Side-chain swaps in a minibinder against a Methanospirillum PAS domain-containing protein

The target was a PAS domain-containing protein from Methanospirillum, possibly a single domain of it: MEYGNLIFDGIIFDDTDRRKRDELVRLLAKISDEFPASVTVHDYDGNMLYANEQTFLLHGYTSQEFLSKNLHELDALESEQLINERMKMLQERNEIEFDAEHYHKNGSIIPLHVFVKKIAWEGKDVLLSIATRLTP

The starting design was a helical minibinder of 65 residues: PSFNEIVKFAVKFLKEFVEEFGDEETKREFREMADKASGNIVYLIAIIIFAFLKLLSEERRERRR

A model of the two together, with the target as the first chain:
Amino acid sequence: MEYGNLIFDGIIFDDTDRRKRDELVRLLAKISDEFPASVTVHDYDGNMLYANEQTFLLHGYTSQEFLSKNLHELDALESEQLINERMKMLQERNEIEFDAEHYHKNGSIIPLHVFVKKIAWEGKDVLLSIATRLTP
Amino acid sequence: PSFNEIVKFAVKFLKEFVEEFGDEETKREFREMADKASGNIVYLIAIIIFAFLKLLSEERRERRR
Repeated sequence: MEYGNLIFDGIIFDDTDRRKRDELVRLLAKISDEFPASVTVHDYDGNMLYANEQTFLLHGYTSQEFLSKNLHELDALESEQLINERMKMLQERNEIEFDAEHYHKNGSIIPLHVFVKKIAWEGKDVLLSIATRLTP
Repeated sequence: PSFNEIVKFAVKFLKEFVEEFGDEETKREFREMADKASGNIVYLIAIIIFAFLKLLSEERRERRR
């Protein structure tokens, strides 16, 4: 049904090129979700733009619950106080690494090692964060 | 195949795709990330997420034309 609407709207793509792109998008999404670490994208205000499946599992949230959160809500008190400094560093640097603590939905503390990289998306800079759980 | 092998294959494929079809900003960012990757899974995942977001943005622009 959706395919017929695309044809009637005069938007006809070469099926081979479109199929290759769709397959690539599916592969990349699967790799992100299977990667054994939290992968998120957020803006400089801490609003979530993307998160992989491992992010939801790690924090104990559903995807809808997690994506409605702001980074300031996830960071534990001591880590949260450093967010503005880290955002300032990322205005001048392309990447930073640090340890942080997040809250699980149940209130427990998740110790993390975090890598953040500035990337371009839709004409503006956004922040890609990859976080792995620290183990004793 | 292992997850790391799948990731390495995907990155190799993305490099060829980006070099042939990417705009200059996309090529530059991929080259910078690729130079730092050296088998580091974190950088490889960063490359993959960057490509994923870029492809979604290009699809949206194409639909609006």

The site combined a target helix, bearing Arg21, Leu24, Val25, Leu28 and Ile31, with the nearby loop residue Phe35 and strands presenting Val39, Tyr50, Phe115, Trp121, Leu128 and Ile130. The binder laid its third helix across this surface, with further contacts from its first and second helices. All structures and outcomes here were computed from a structural model, so they are plausible predictions that no measurement has verified. Each candidate was compared with the parent sequence, meaning the best design up to that point.

The E62V candidate was predicted to bind about as well as the parent sequence. Glu62, on the binder's third helix, had formed a salt bridge with target Arg21, whereas valine found no lasting partner. Elsewhere, binder Ala10 met target Leu27 and binder Phe17 met target Arg21. The bridge therefore seemed either modest in value or replaceable. The swap was not kept.

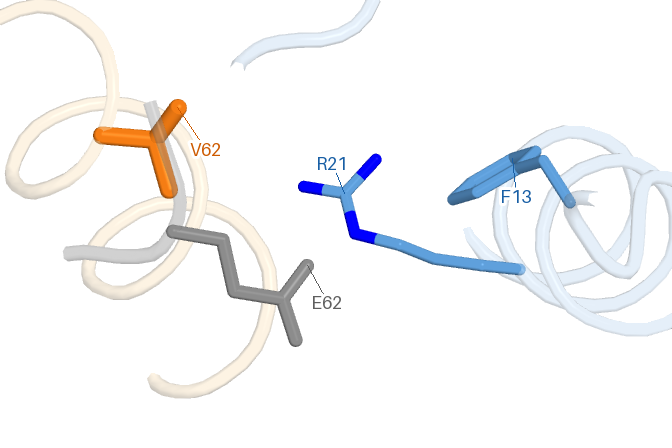
E62V is shown near target Phe13 and Arg21, with the old side chain in gray, the new one in orange and target residues in blue. These views use one predicted model apiece and draw its polar contacts as dashes; only those that persist from model to model count as bonds in the text.

For A46G, the computed effect on binding was unfavorable. Ala46, in the binder's third helix, had only grazed target Leu128 and Ile130, yet with glycine the binder could not be placed reliably. So little contact hardly explained the loss; glycine's tendency to loosen helices may have mattered more.

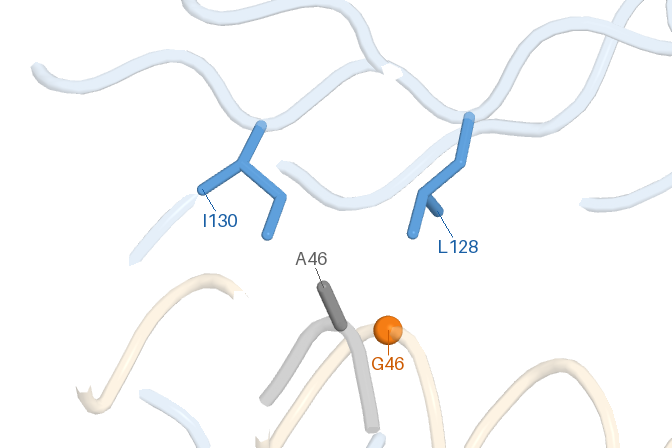
A46G is shown with target Leu128 and Ile130.

Relative to the parent sequence, I45M/E59L made the modelled interaction stronger. Both swaps lay on the third helix. Binder Ile45 had rested against target Phe35 and Ile130, and the longer, flexible methionine lay against target Ile31 and Phe35. Binder Glu59 had sat near the similarly charged target Asp22, while leucine fitted against target Arg21, Asp22 and Val25. Relief of repulsion and better nonpolar packing were both plausible, though their shares could not be separated. This candidate became the parent sequence.

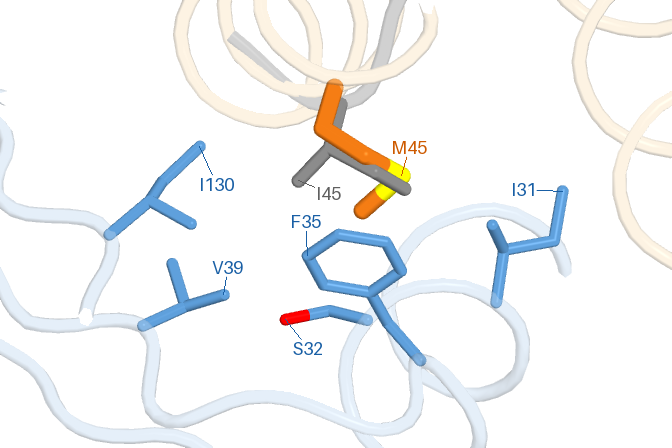
I45M is shown among target Ile31, Phe35, Val39 and Ile130.

After F3L, the binder was expected to lose affinity. Phe3, on its first helix, had spanned target Ile31, Glu34 and Phe35. Leucine kept target Phe35 and reached Pro36 but gave up the other two, suggesting that a broad aromatic ring covered this end of the target helix better. An added contact between binder Ile41 and target Phe35 did not make up the difference.

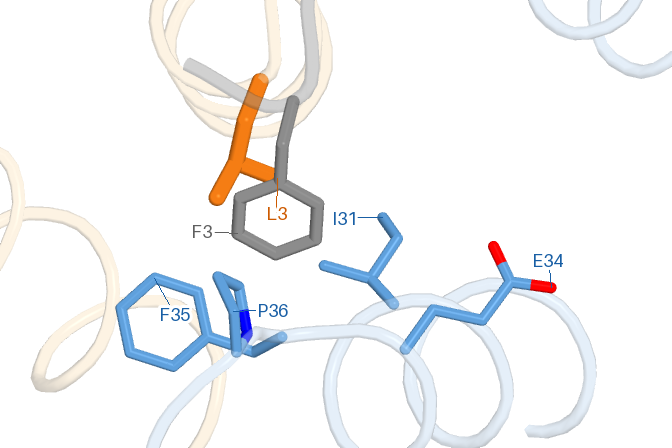
F3L is shown beside target Ile31, Glu34, Phe35 and Pro36.

With S57K in place, the target was predicted to be engaged less well than by the parent sequence. Ser57, on the binder's third helix, had hydrogen-bonded to target Glu122. Lysine formed a salt bridge with that glutamate and leaned on target Trp121, but the binder shifted and its Leu53 lost a backbone hydrogen bond to Trp121. The attractive charge pair apparently came at the cost of the surrounding fit.

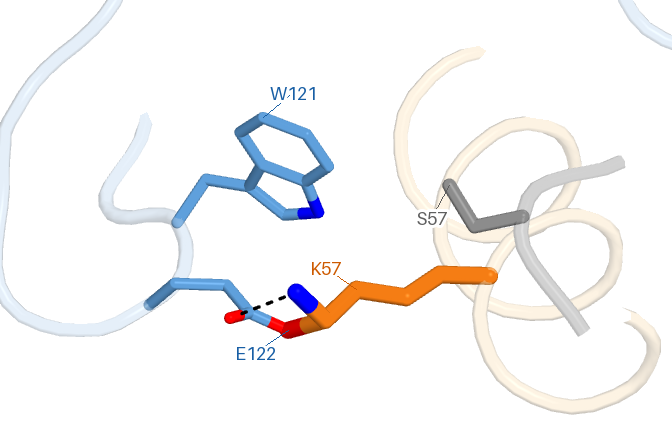
S57K is shown with target Trp121 and Glu122.

Next to the parent sequence, I49V/E62T was predicted to bind worse. On the binder's third helix, Val49 touched target Val39 and Leu128 as isoleucine had, though with one carbon fewer to fill the space. Binder Thr62 gave up the glutamate's salt bridges to target Arg18 and Arg21. Binder Phe17 also left target Arg21, while binder Ile48 gained target Ile31. Since removing the glutamate alone had been neutral earlier, suspicion fell on the smaller side chain at 49.

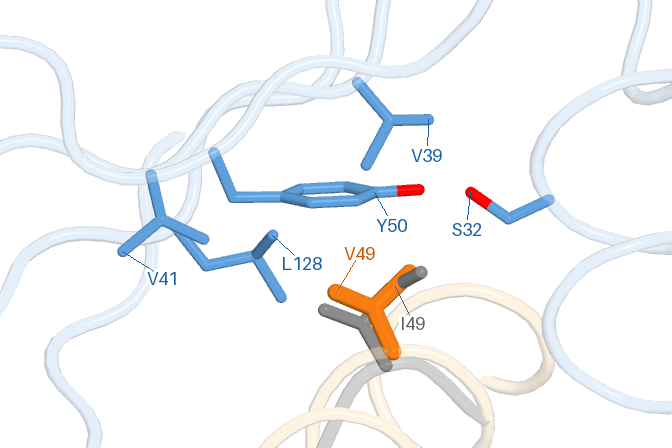
I49V is shown among target Val39, Val41, Tyr50 and Leu128.

The computed effect of F21L/S57R on binding was strongly unfavorable. Phe21, on the binder's first helix, had rested against target Asp17, and binder Ser57 had hydrogen-bonded to target Glu122. No trustworthy arrangement of the new complex emerged, so its contacts could not be read. Arginine may have fitted poorly, as lysine had, but the missing ring at 21 could also have contributed.

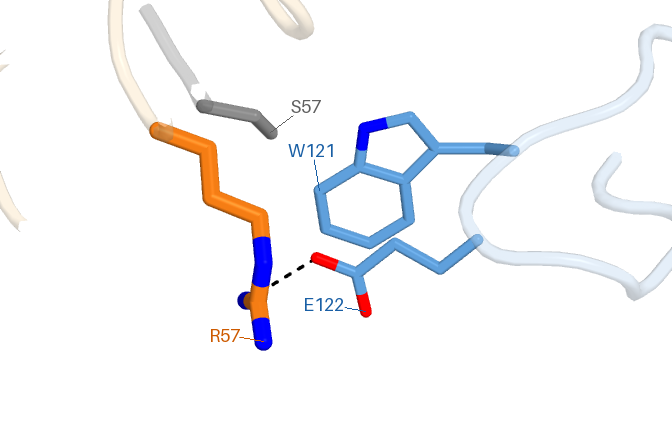
S57R is shown with target Trp121 and Glu122.

F52L made the modelled interaction much stronger than that of the parent sequence. In the middle of the binder's third helix, leucine touched the same target residues as phenylalanine had: Val25, Leu28, Ala29 and Tyr50. The difference appeared in its neighbors, as binder Ile49 and Leu53 both gained contact with target Tyr50. A smaller but still hydrophobic side chain probably let the helix settle more snugly between the target's helix and strands. The swap was carried forward.

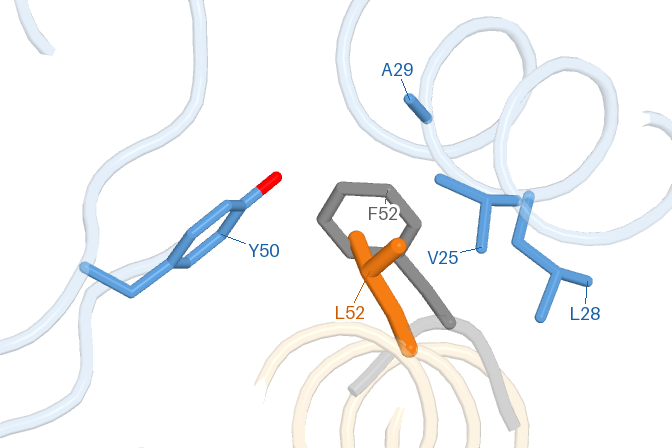
F52L is shown among target Val25, Leu28, Ala29 and Tyr50.

After I6F/M45I/L56S, a large loss in affinity was predicted. Phe6, on the binder's first helix, retained the contact with target Ile31. On the third helix, the return to Ile45 traded target Ile31 for Ile130, and Ser56, like the leucine before it, only brushed target Val25. Binder Ser57 also stopped packing against target Glu122. The result was consistent with a preference for methionine at 45, but added bulk at 6 or the weaker helix former at 56 could equally have hurt.

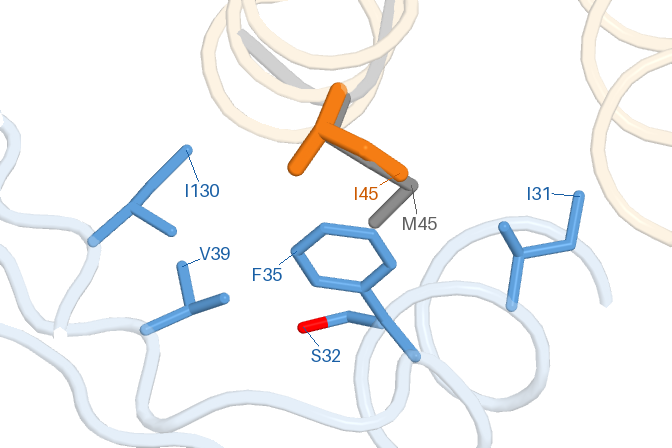
M45I is shown among target Ile31, Phe35, Val39 and Ile130.

With F21Y in place, the modelled binder engaged the target about as well as the parent sequence did. Binder Phe21 had lain against target Asp17 and Lys20. Tyrosine lay against target Phe13 and Asp17 and added a hydrogen bond to the aspartate, while binder Leu52 lost touch with target Val25. The new bond brought no clear benefit, perhaps because it replaced bonds to water. The parent sequence stayed unchanged.

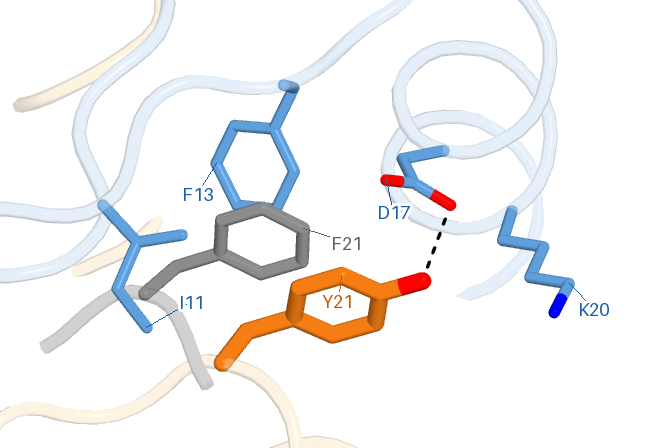
F21Y is shown near target Ile11, Phe13, Asp17 and Lys20.

The L53W/L59Q/E62W candidate was predicted to bind far worse than the parent sequence. All three swaps were on the third helix. Binder Leu53 had contacted target Val41, Tyr50 and Trp121; tryptophan kept the two aromatics but exchanged Val41 for target Leu49. Binder Gln59 still touched target Arg21, whereas binder Trp62 lost the salt bridge to it and scarcely reached target Arg18. Binder Ser57 also lost contacts with target Trp121 and Glu122. Crowding at 53 was a reasonable but unproven explanation.

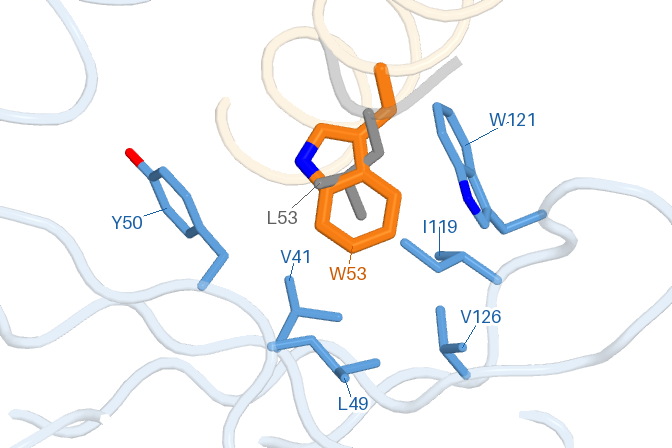
L53W is shown among target Val41, Leu49, Tyr50 and Trp121.

For I41P, the predicted effect on binding was strongly unfavorable. Both isoleucine and proline, early in the binder's third helix, made only glancing contact with target Phe35. Binder Phe3 gained target Pro36, and binder Ser57 lost a hydrogen bond to target Trp121. These small changes did not account for so large a loss. Proline, which restricts the backbone and lacks an amide hydrogen, may have distorted the helix.

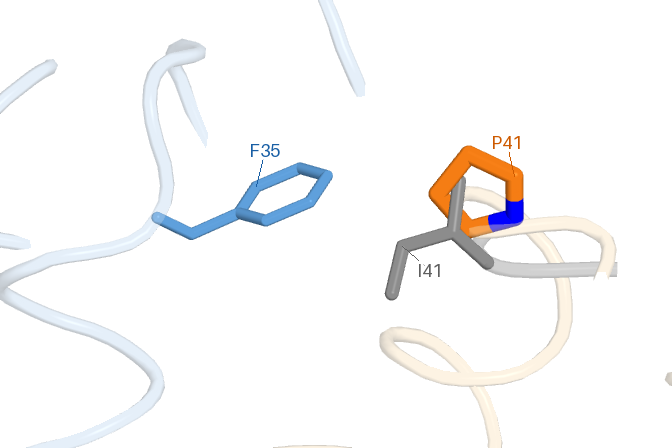
I41P is shown beside target Phe35.

Relative to the parent sequence, F3W/Y43L/L59E left the computed interaction about equally strong. Binder Trp3 covered target Glu34, Phe35 and Pro36, releasing Ile31, and binder Val7 and Ile41 joined it on Phe35. On the third helix, Leu43 kept target Phe115 but lost the tyrosine's hydrogen bond to target Glu95. Binder Glu59 exchanged packing against target Arg21 for a like-charge approach to Asp22, and binder Ser57 lost contacts with target Trp121 and Glu122. Gains around the larger ring may have offset these losses. None of the swaps was kept.

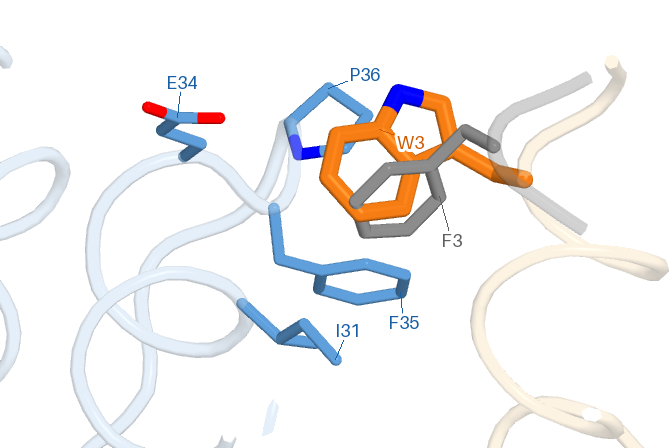
F3W is shown beside target Ile31, Glu34, Phe35 and Pro36.

After F21D/M45L, the expected affinity fell steeply. Binder Phe21 had contacted target Asp17 and Lys20, and binder Met45 had contacted target Ile31 and Phe35, but the candidate had no dependable placement. An aspartate near target Asp17 could have been repelled, and branched leucine might not have matched methionine's reach. Neither idea was tested alone.

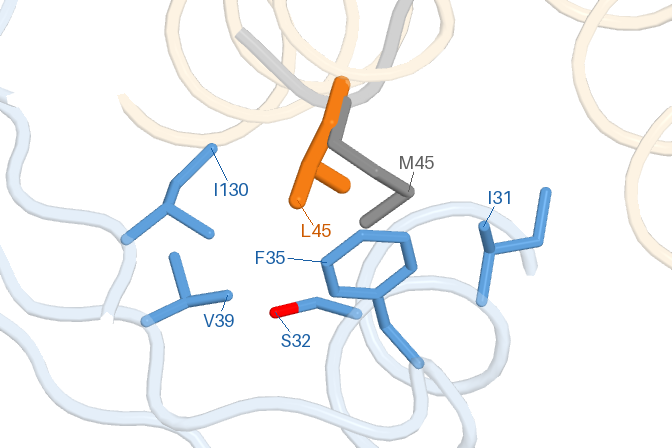
M45L is shown among target Ile31, Phe35, Val39 and Ile130.

With L14T/V42I/I48V in place, the target was predicted to be engaged better than by the parent sequence. On the binder's first helix, Thr14 only skimmed target Leu24 and Leu28, where leucine had pressed against them. On the third, the longer Ile42 kept target Phe115 and added Ile130, while the shorter Val48 kept target Leu28 and added Ile31. Binder Ala10 gained target Leu27, and binder Ile49 lost target Tyr50. Redistributing bulk seemed to improve the fit, although no single swap could be credited. All three entered the parent sequence.

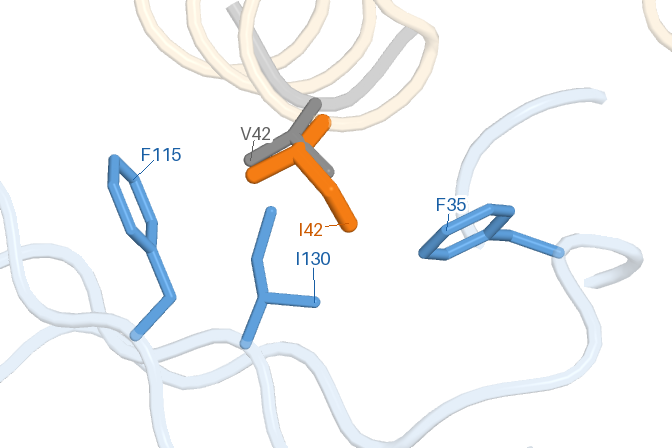
V42I is shown with target Phe35, Phe115 and Ile130.

Next to this parent sequence, I49V/E58Q bound worse in the model. Binder Val49 retained target Val39 and Leu128 and even added Tyr50. Farther along the third helix, Gln58 lost the glutamate's faint contact with target Arg21. The contacts offered no clear explanation, but both candidates containing I49V had now fallen short, hinting that isoleucine filled this hydrophobic patch more completely.

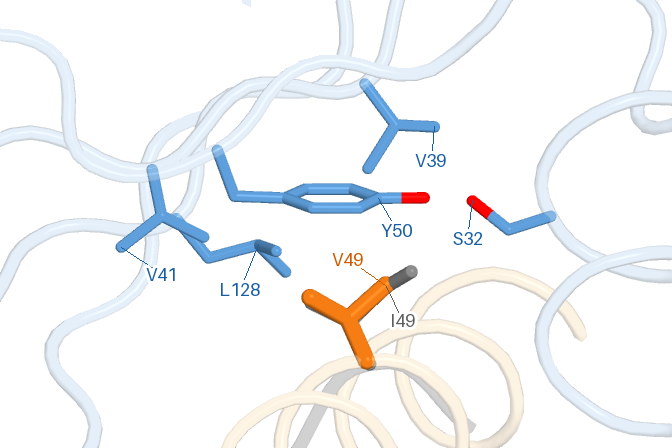
I49V is shown with target Ser32, Val39, Val41, Tyr50 and Leu128.

The computed effect of F3H/M33A/L52T on binding was strongly unfavorable. Binder Phe3 had covered target Ile31, Glu34 and Phe35; Met33, on the binder's second helix, had lain along target Lys117; and binder Leu52 had met target Leu28, Ala29 and Tyr50. The new complex was too uncertain to interpret. Removing nonpolar surface from all three helices at once probably left too little to hold it together.

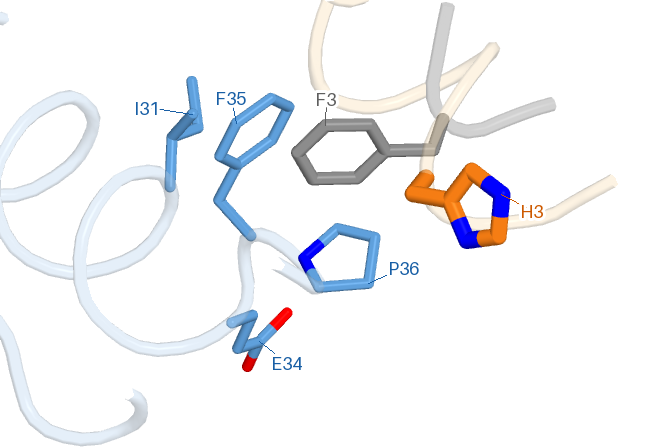
F3H is shown beside target Ile31, Glu34, Phe35 and Pro36.

Relative to the parent sequence, A10I/F21Y/E58F made the predicted interaction much weaker. On the binder's first helix, Ile10 reached target Leu24 and Leu28 as well as alanine's partner Leu27, while Tyr21 no longer held target Asp17. Binder Phe58 settled against target Phe8 and Arg21, where glutamate had barely met the arginine. Binder Glu29 and Ile49 also gained contacts, but binder Phe17 lost target Arg21 and Leu24, and binder Phe3 lost target Glu34. With F21Y neutral earlier, the added bulk at 10 or 58 may have displaced useful packing.

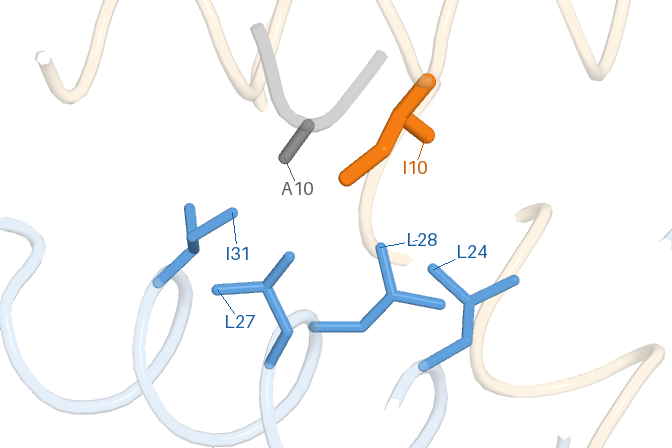
A10I is shown among target Leu24, Leu27, Leu28 and Ile31.

After F3A/F17L/E58Q, the binder was expected to show a large loss in affinity. Its Ala3 touched only target Pro36 in place of Ile31, Glu34 and Phe35. Its Phe17 had covered target Lys20, Arg21 and Leu24, whereas leucine merely brushed Leu24, and its Gln58 again had no stable partner. The binder shifted, making some new contacts while its Ile6, Ala10 and Phe21 lost theirs. The two rings had probably helped seat the first helix.

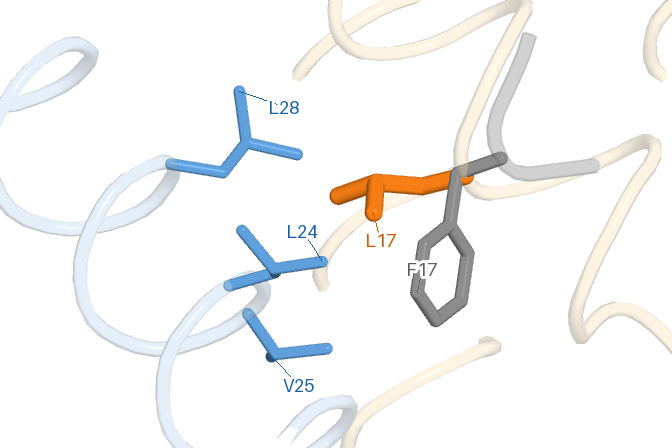
F17L is shown near target Leu24, Val25 and Leu28, with the old binder laid onto the new pose.

The best design overall carried L14T/V42I/I45M/I48V/F52L/E59L and was predicted to bind far better than the starting design, with a confidently modelled interface: PSFNEIVKFAVKFTKEFVEEFGDEETKREFREMADKASGNIIYLMAIVIFALLKLLSELRRERRR

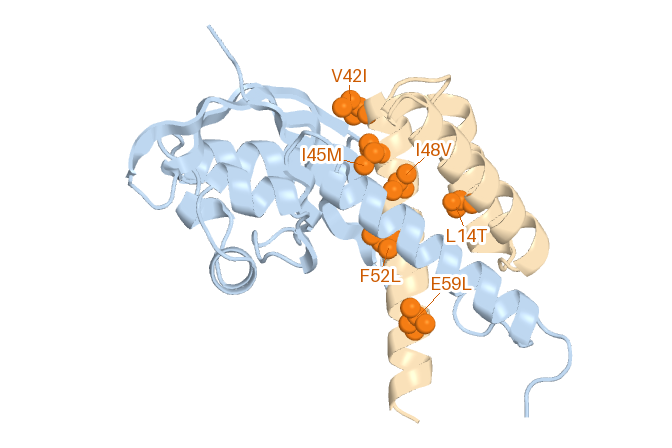
The whole final complex is shown with the target in pale blue, the binder in pale orange and the side chains that differ from the start as orange spheres.

The predictions favored a binder whose third helix carried the interface with hydrophobic side chains of well-matched size. The clearest preference was for leucine over phenylalanine at binder position 52, facing target Leu28, Ala29 and Tyr50. Evidence from combined swaps supported binder Ile42, Ile49 and Leu53 against the target's strands, Met45 and Val48 near target Ile31, and, less firmly, an uncharged Leu59 near target Asp22. On the binder's first helix, the predictions favored a large aromatic at 3 and, more tentatively, rings at 17 and 21 with small residues at 10 and 14. Beside target Glu122, they preferred a small serine at binder position 57.

The changes to avoid, by the same predictions, were glycine at 46, proline at 41, long positive side chains at 57, and probably tryptophan at 53 or polar residues at the main hydrophobic anchors. An extra salt bridge or hydrogen bond at the rim did not by itself raise predicted affinity, which seemed to depend more on how closely the nonpolar surfaces fitted.